Reshaping a nanobody against a DUF559 protein

The target is a DUF559 domain-containing protein from Agreia sp. Leaf210, and the sequence here may be just one domain of it. The site lies mostly on beta strands, where hydrophobic side chains sit among arginines and a lysine.

Target: MSFFAAFQEQLGDLRNGARVLVKKRGQLRSMSLDILGTSHGQRFAIEYDGEYYHRGKTDHDLAKTAALLDAGYAVVRIREKPLPAVALSHPHLRQIDFGYPRTQKDSGIKAMLAPVVEEATEWLEKLN

Starting nanobody: EVQLVESGGGLVEAGGSLRLSCVASGLTSSIVVMAWFRQVPGQEREFVSHIIWEDGTTYYADSVKGRFTISRDNAKNAMYLQMNELKPDDTAVYYCAADKVYLLDTPGPQFYKFWGQGTQVTVSS

Predicted structure:
């Protein structure tokens, strides 16, 4: 069970790993979005930030988030502990801490993801 | 903050040609993609063509490929659609659309934020 599968179950009609172009400081930049969708006309991205690959990359994470927010997307970042929150406050940004326990059954994994998925989903729906 | 105005629609006989224009104004410097969609009453908006504003890269729906050409004039902040070999099935309201984000694979209308009011194209037999 992955975050994409859990979100797809709740929100439906999502895209996994979508590639996009945006302008940053007048230049086209390519980036990947883990989860892309819409909710009541609001475009959104949900990013899962694994601690190993995002360790020490908070400036890069901030720049990506700022570009999406500037383009009118809502952004949810799910930050694996102990990653610090991205240093940005915005009404269309929600950051959620998360940590995997070491041992899980499949049913245990779904239950572990559910609180994060529910928080993100409820927040996205309230933006309308 | 971005306004789009289409023009150039009208009535034309099958096999004829029309050229649509879309002029963008306002905060246009952040636009990455502009597109044409079309709509027949009672149906969803259908993708026709798009252009990446910076480098001029184009993409066409299969139904119009080879007959329609999208182009841009950066100095005028204008996009054009040259429609040749028009068919009755091309009859629709044509919309100009734009966005600050270009999705590489599937540019559905739900991912475009800015829209014009539309211009009617009618192709008679």
């Amino acid at each position: 069970m992955s975050f994409f599968a859990a979100f797809q179950e709740q929100l439906g009609d999502l895209r996994n790993g979508a590639r996009v172009l945006v302008k940053k400081r007048g230049q086209l930049r390519s980036m990947s979005l883990d989860i892309l969708g819409t909710s009541h006309g609001q475009r959104f991205a949900i990013e899962y930030d694994g601690e190993y690959y995002h360790r020490g990359k908070t400036d890069h994470d901030l720049a990506k988030t700022a570009a999406l927010l500037d383009a009118g997307y809502a952004v949810v970042r799910i930050r694996e502990k102990p990653l610090p929150a991205v240093a940005l406050s915005h009404p269309h940004l929600r950051q959620i801490d998360f940590g995997y326990p070491r041992t899980q059954k499949d049913s245990g994994i779904k239950a572990m993801l559910a609180p994060v998925v529910e928080e993100a989903t409820e927040w996205l729906e309230k933006l309308n | 903050e971005v306004q789009l105005v289409e023009s150039g629609g009208g009535l034309v006989e099958a096999g004829g040609s029309l050229r649509l224009s879309c002029v963008a104004s306002g905060l246009t410097s952040s636009i990455v993609v502009m597109a044409w969609f079309r709509q027949v009453p009672g149906q969803e908006r259908e993708f026709v063509s798009h252009i990446i504003w910076e480098d001029g890269t184009t993409y066409y729906a299969d139904s119009v490929k080879g007959r329609f050409t999208i182009s841009r004039d950066n100095a005028k902040n204008a996009m054009y659609l040259q429609m040749n070999e028009l068919k009755p099935d091309d009859t629709a309201v044509y919309y100009c659309a734009a966005d600050k984000v270009y999705l590489l694979d599937t540019p559905g209308p739900q991912f475009y934020k800015f829209w014009g009011q539309g211009t009617q194209v009618t192709v008679s037999s």

Residues are numbered sequentially along each chain, without antibody numbering. All structures and changes in binding here are predictions, and none is a measurement.

The nanobody, our first lead, meets the target mainly through CDR3, whose Y102 and L104 form backbone hydrogen bonds with target L21 and R19. Swaps always name nanobody residues, and each candidate is built on the current lead and compared with it.

We begin with D105Y and T106Y, at CDR3 positions that only graze target R15. The candidate underperforms in silico. Y106 rests against R15 and Y105 brushes target R19, but the nanobody's L104 loses touch with target L21, so the two rings may disturb the loop.

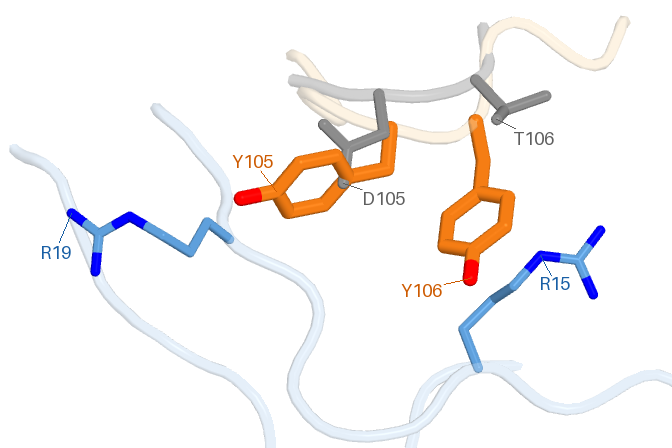
D105Y and T106Y near target R15 and R19, with old side chains in gray, new ones in orange and the target in blue. The close-ups each come from a single predicted structure, whose polar contacts are dashed; the text counts only contacts that most of the models share.

Next come Y102F and L104D. Y102 lies against target L21, and L104 against R19, V20 and L21. This pair also underperforms. Both backbone bonds survive and F102 keeps its contact, but D104 touches only R19. Aspartate plausibly suits this partly hydrophobic spot poorly.

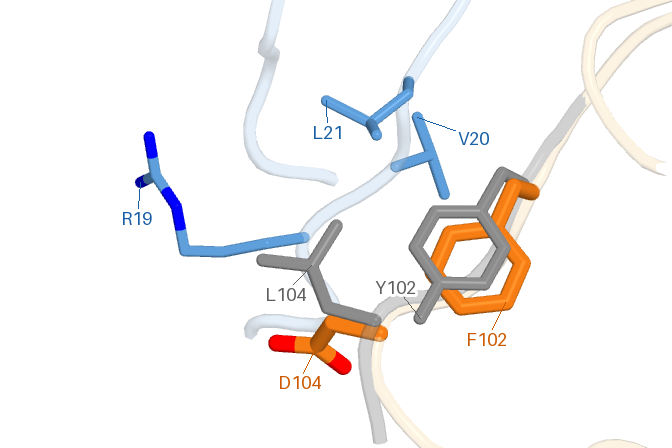
Y102F and L104D beside target R19, V20 and L21.

D99T and K100D alter the base of CDR3, where D99 forms a salt bridge with target R43, and K100 touches target A71 and bonds to the backbone of D70. The candidate falls far behind, with no reliable binding pose. Losing the bridge and placing an acid near D70 could both hurt.

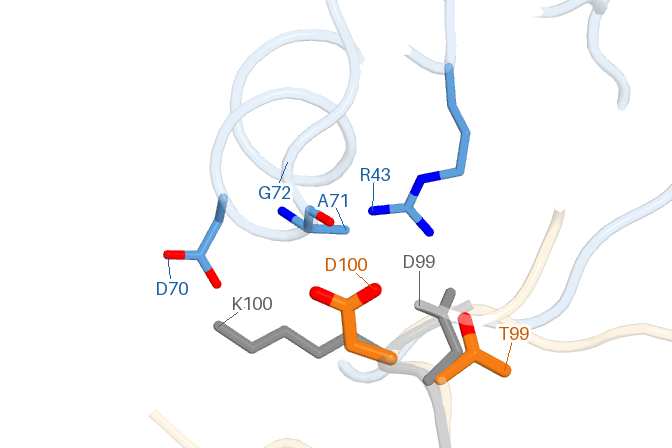
D99T and K100D overlaid on the lead's pose, with target R43, D70, A71 and G72.

D105W pairs with F111I. D105 skims target R15, while F111 sits against target L36, T38 and R43. The result underperforms badly, and no convincing complex emerges. Isoleucine may be unable to cover the surface that the ring did.

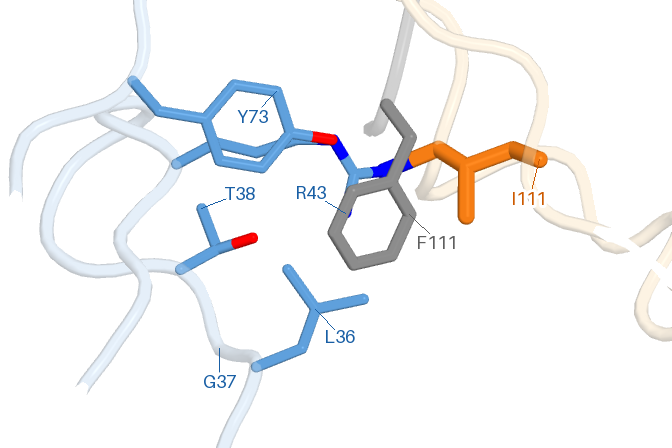
F111I among target L36, G37, T38, R43 and Y73.

F111Y alone adds a hydroxyl to that same ring. In silico it matches the current lead. Tyrosine keeps all three contacts and the backbone bond to target R43, suggesting that the hydroxyl is tolerated but adds little.

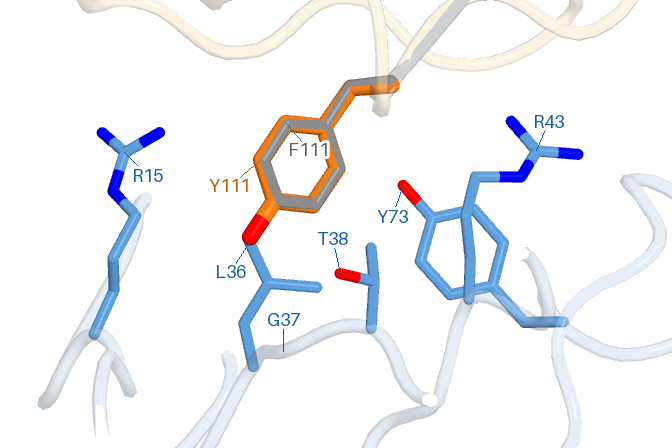
F111Y with target R15, L36, G37, T38, R43 and Y73.

L104V shortens the leucine lying on target R19, V20 and L21, and Q110W replaces a glutamine resting on target T38. Performance is about level, so the lead stays. V104 retains only R19, W110 grazes R15, T38 and R43, and the nanobody's T106 settles against R15. Small losses and gains may cancel.

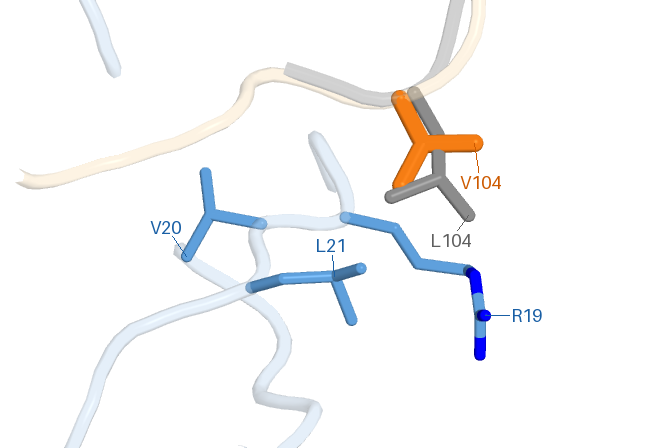
L104V beside target R19, V20 and L21.

S29V changes a CDR1 residue whose backbone bonds to target K23, and K100R changes the lysine at target D70 and A71. Together they underperform. V29 keeps its bond, but R100 holds only A71, and the salt bridge from CDR2's E54 to K23 disappears. Either polar loss might contribute.

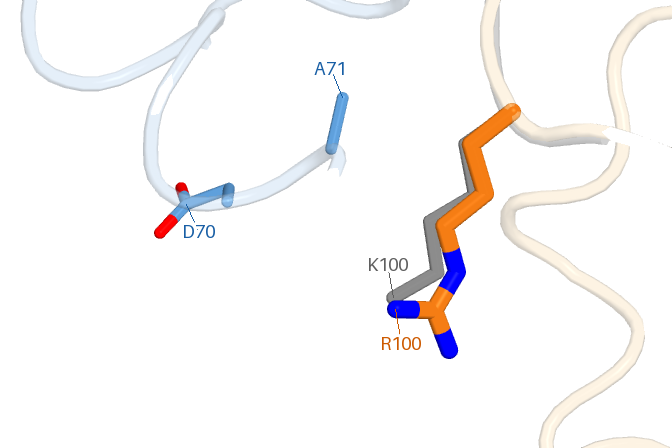
K100R near target D70 and A71.

L104D returns with Q110T, replacing the side chains on target R19 to L21 and on T38. This candidate underperforms by a wide margin and cannot be placed with confidence. Aspartate at 104 is again a suspect, though it is never tested alone.

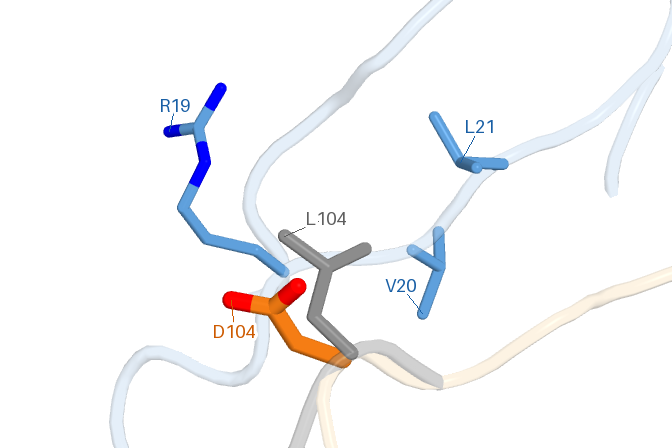
L104D next to target R19, V20 and L21.

V101E replaces a valine nestled among target V20, V22 and Y73. Predicted binding drops sharply, leaving no dependable pose. The likely cause is the cost of burying a charge in a hydrophobic pocket.

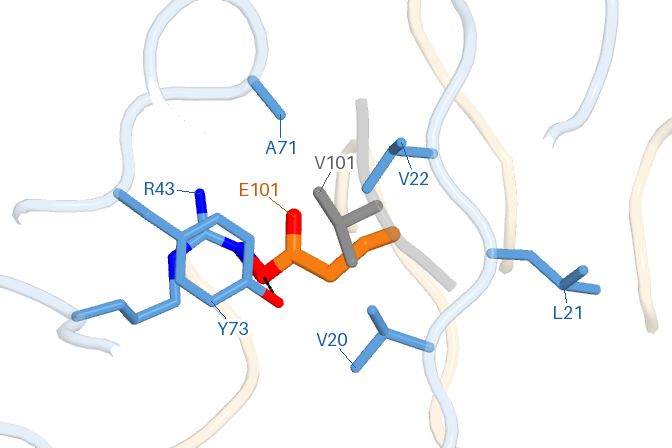
V101E with target V20, L21, V22, R43, A71 and Y73.

L103F and L104V change neighboring leucines, the first touching target L36 and the second R19 to L21. The pair heavily underperforms, again without a credible pose. Since V104 appeared in a level candidate, crowding by the ring at 103 seems the likelier problem.

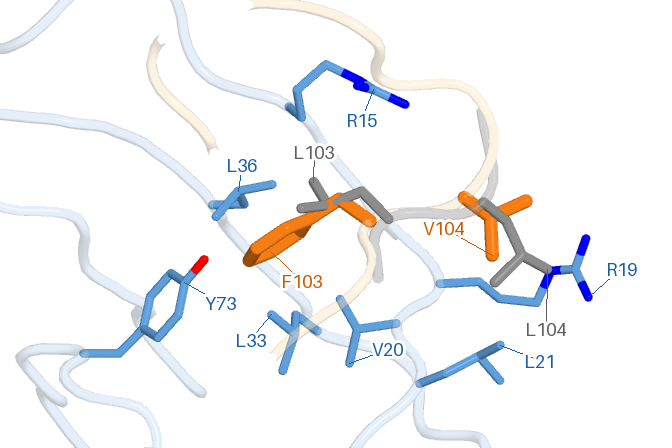
L103F and L104V with target R15, R19, V20, L21, L33, L36 and Y73.

Y102L changes the residue on target L21, and F111W the ring on target L36, T38 and R43. This candidate outperforms in silico and becomes the current lead. L102 preserves the backbone bond and L21 contact, W111 additionally reaches target G37, and the nanobody's T106 now leans on R15. The broader ring may cover the strand more fully, but the credit belongs to the pair.

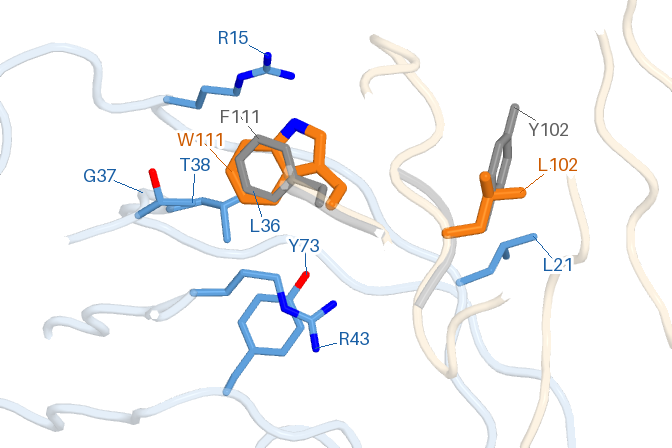
Y102L and F111W with target R15, L21, L36, G37, T38, R43 and Y73.

T106D replaces a threonine that, in this lead, touches and hydrogen-bonds to target R15. It outperforms and is carried forward. D106 forms a salt bridge with the arginine, and because the swap comes alone, charge pairing is a strong explanation.

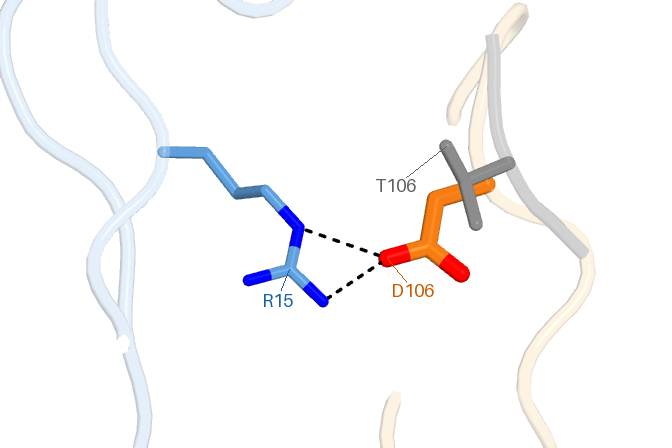
T106D beside target R15.

D99F and L103I follow, changing the partner of target R43 and a leucine that now touches target V20 and L36. The candidate underperforms. I103 keeps both contacts, but F99 merely lies against R43. Despite a few new contacts elsewhere, losing that salt bridge, and another between the nanobody's K100 and target D70, probably costs more.

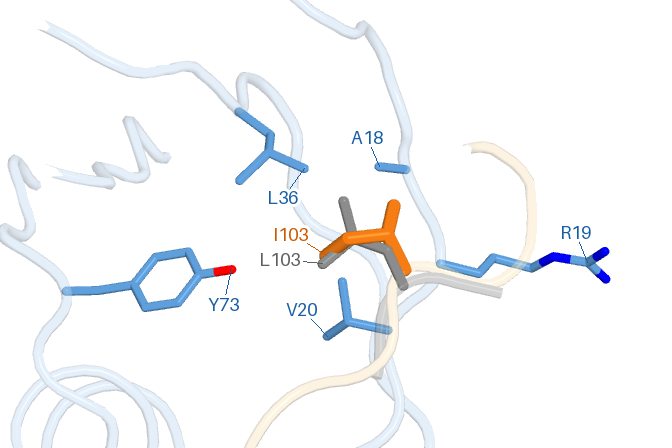
L103I with target A18, R19, V20, L36 and Y73.

K100P removes the lysine that bonds to target D70 and touches A71, while L103V trims the leucine on V20 and L36. The combination outperforms, and both swaps join the current lead. P100 keeps only A71, and V103 keeps both neighbors, so the contacts do not explain the gain. Proline may stiffen the loop in a useful shape.

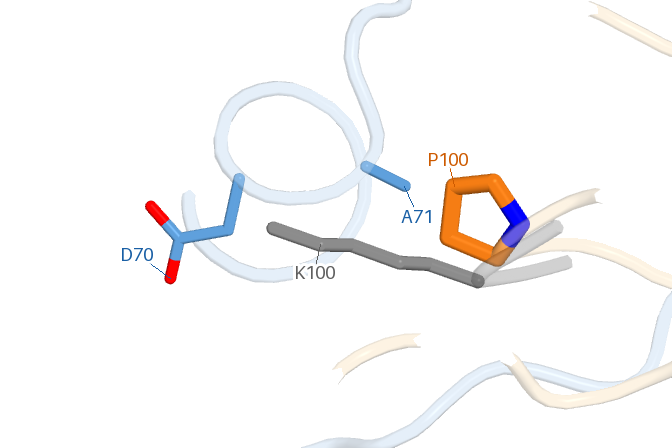
K100P near target D70 and A71.

V101F enlarges the valine among target V20, V22 and Y73, and K113Q replaces a CDR3 lysine that just brushes target R43. In silico, they underperform. F101 additionally reaches target M31, L68 and A71, and Q113 hydrogen-bonds to R43. The extra contacts may reflect crowding rather than a better fit.

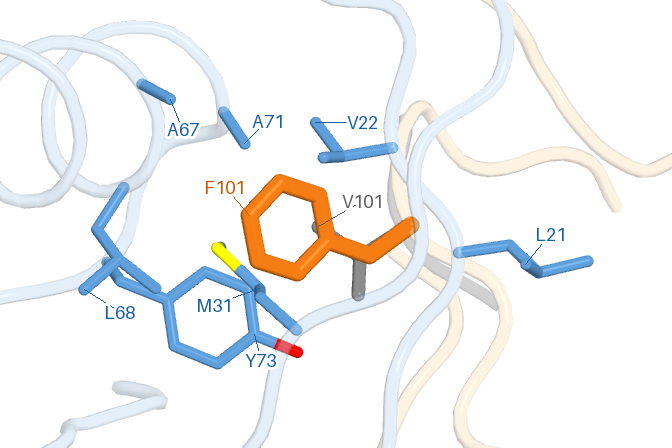
V101F with target L21, V22, M31, A67, L68, A71 and Y73.

D105W now comes alone, at a position with no lasting target contact. It performs about as well as the current lead and is not kept. Tryptophan finds no steady partner either, which points to F111I as the likelier cause of the earlier pair's drop.

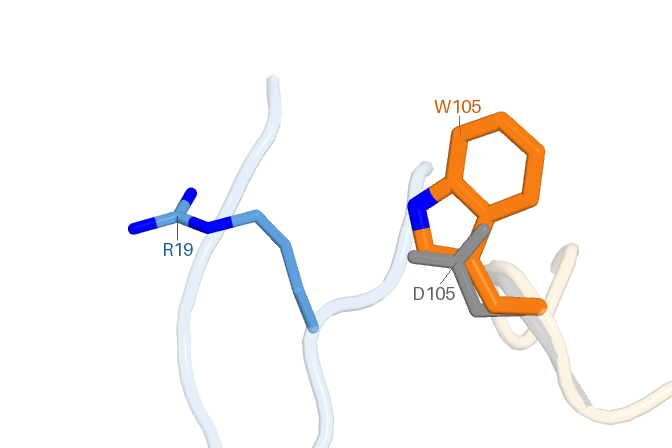
D105W near target R19.

V101W puts the largest side chain into the pocket of target V20, V22 and Y73. It underperforms severely. The ring extends to target M31, L33, A67, L68 and A71, probably overfilling a space suited to valine.

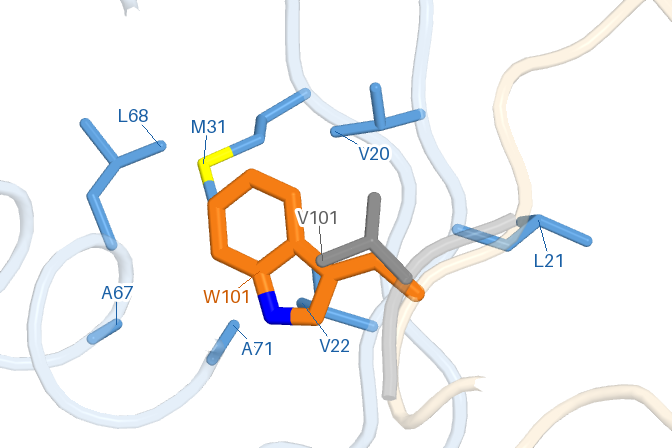
V101W with target V20, L21, V22, M31, A67, L68 and A71.

D99Y replaces the aspartate paired with target R43, and L104A shortens the leucine now touching target R19 and L21. The candidate trails far behind. Y99 hydrogen-bonds to R43 and the backbone of target A71 and touches Y73, but cannot form a salt bridge. A104 loses L21, and W111 loses its backbone bond to R43. Both swaps may contribute.

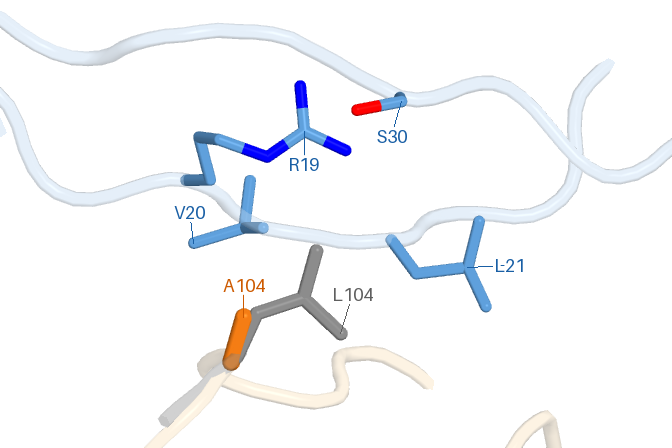
L104A beside target R19, V20, L21 and S30.

The best design carries K100P, Y102L, L103V, T106D and F111W. It far outperforms the starting nanobody in silico, with a confidently modelled interface.

Final nanobody: EVQLVESGGGLVEAGGSLRLSCVASGLTSSIVVMAWFRQVPGQEREFVSHIIWEDGTTYYADSVKGRFTISRDNAKNAMYLQMNELKPDDTAVYYCAADPVLVLDDPGPQWYKFWGQGTQVTVSS

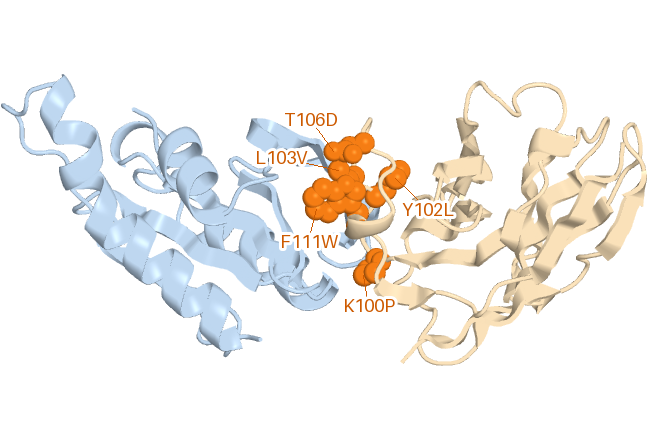
The final complex, with the target in pale blue, the nanobody in pale orange and changed side chains as orange spheres.

The predictions favor a CDR3 that runs along the target's R19 to L21 strand, held by backbone bonds from positions 102 and 104, while CDR1 rests on target V22 and L28 and bonds to K23. They favor modest aliphatic side chains along this stretch: valine at 101 for the V20, V22 and Y73 pocket, leucine at 102 and 104, and valine at 103, which arrived together with proline at 100. Position 111 appears to need an aromatic ring over target L36 to T38, with tryptophan in the best design. Aspartates at 99 and 106 pair with target R43 and R15, while 105 seems to contribute little.

The predictions argue against charge or bulk at 101. Less firmly, because these swaps came in pairs, they also argue against giving up D99, a ring at 103, aspartate or alanine at 104, and isoleucine at 111.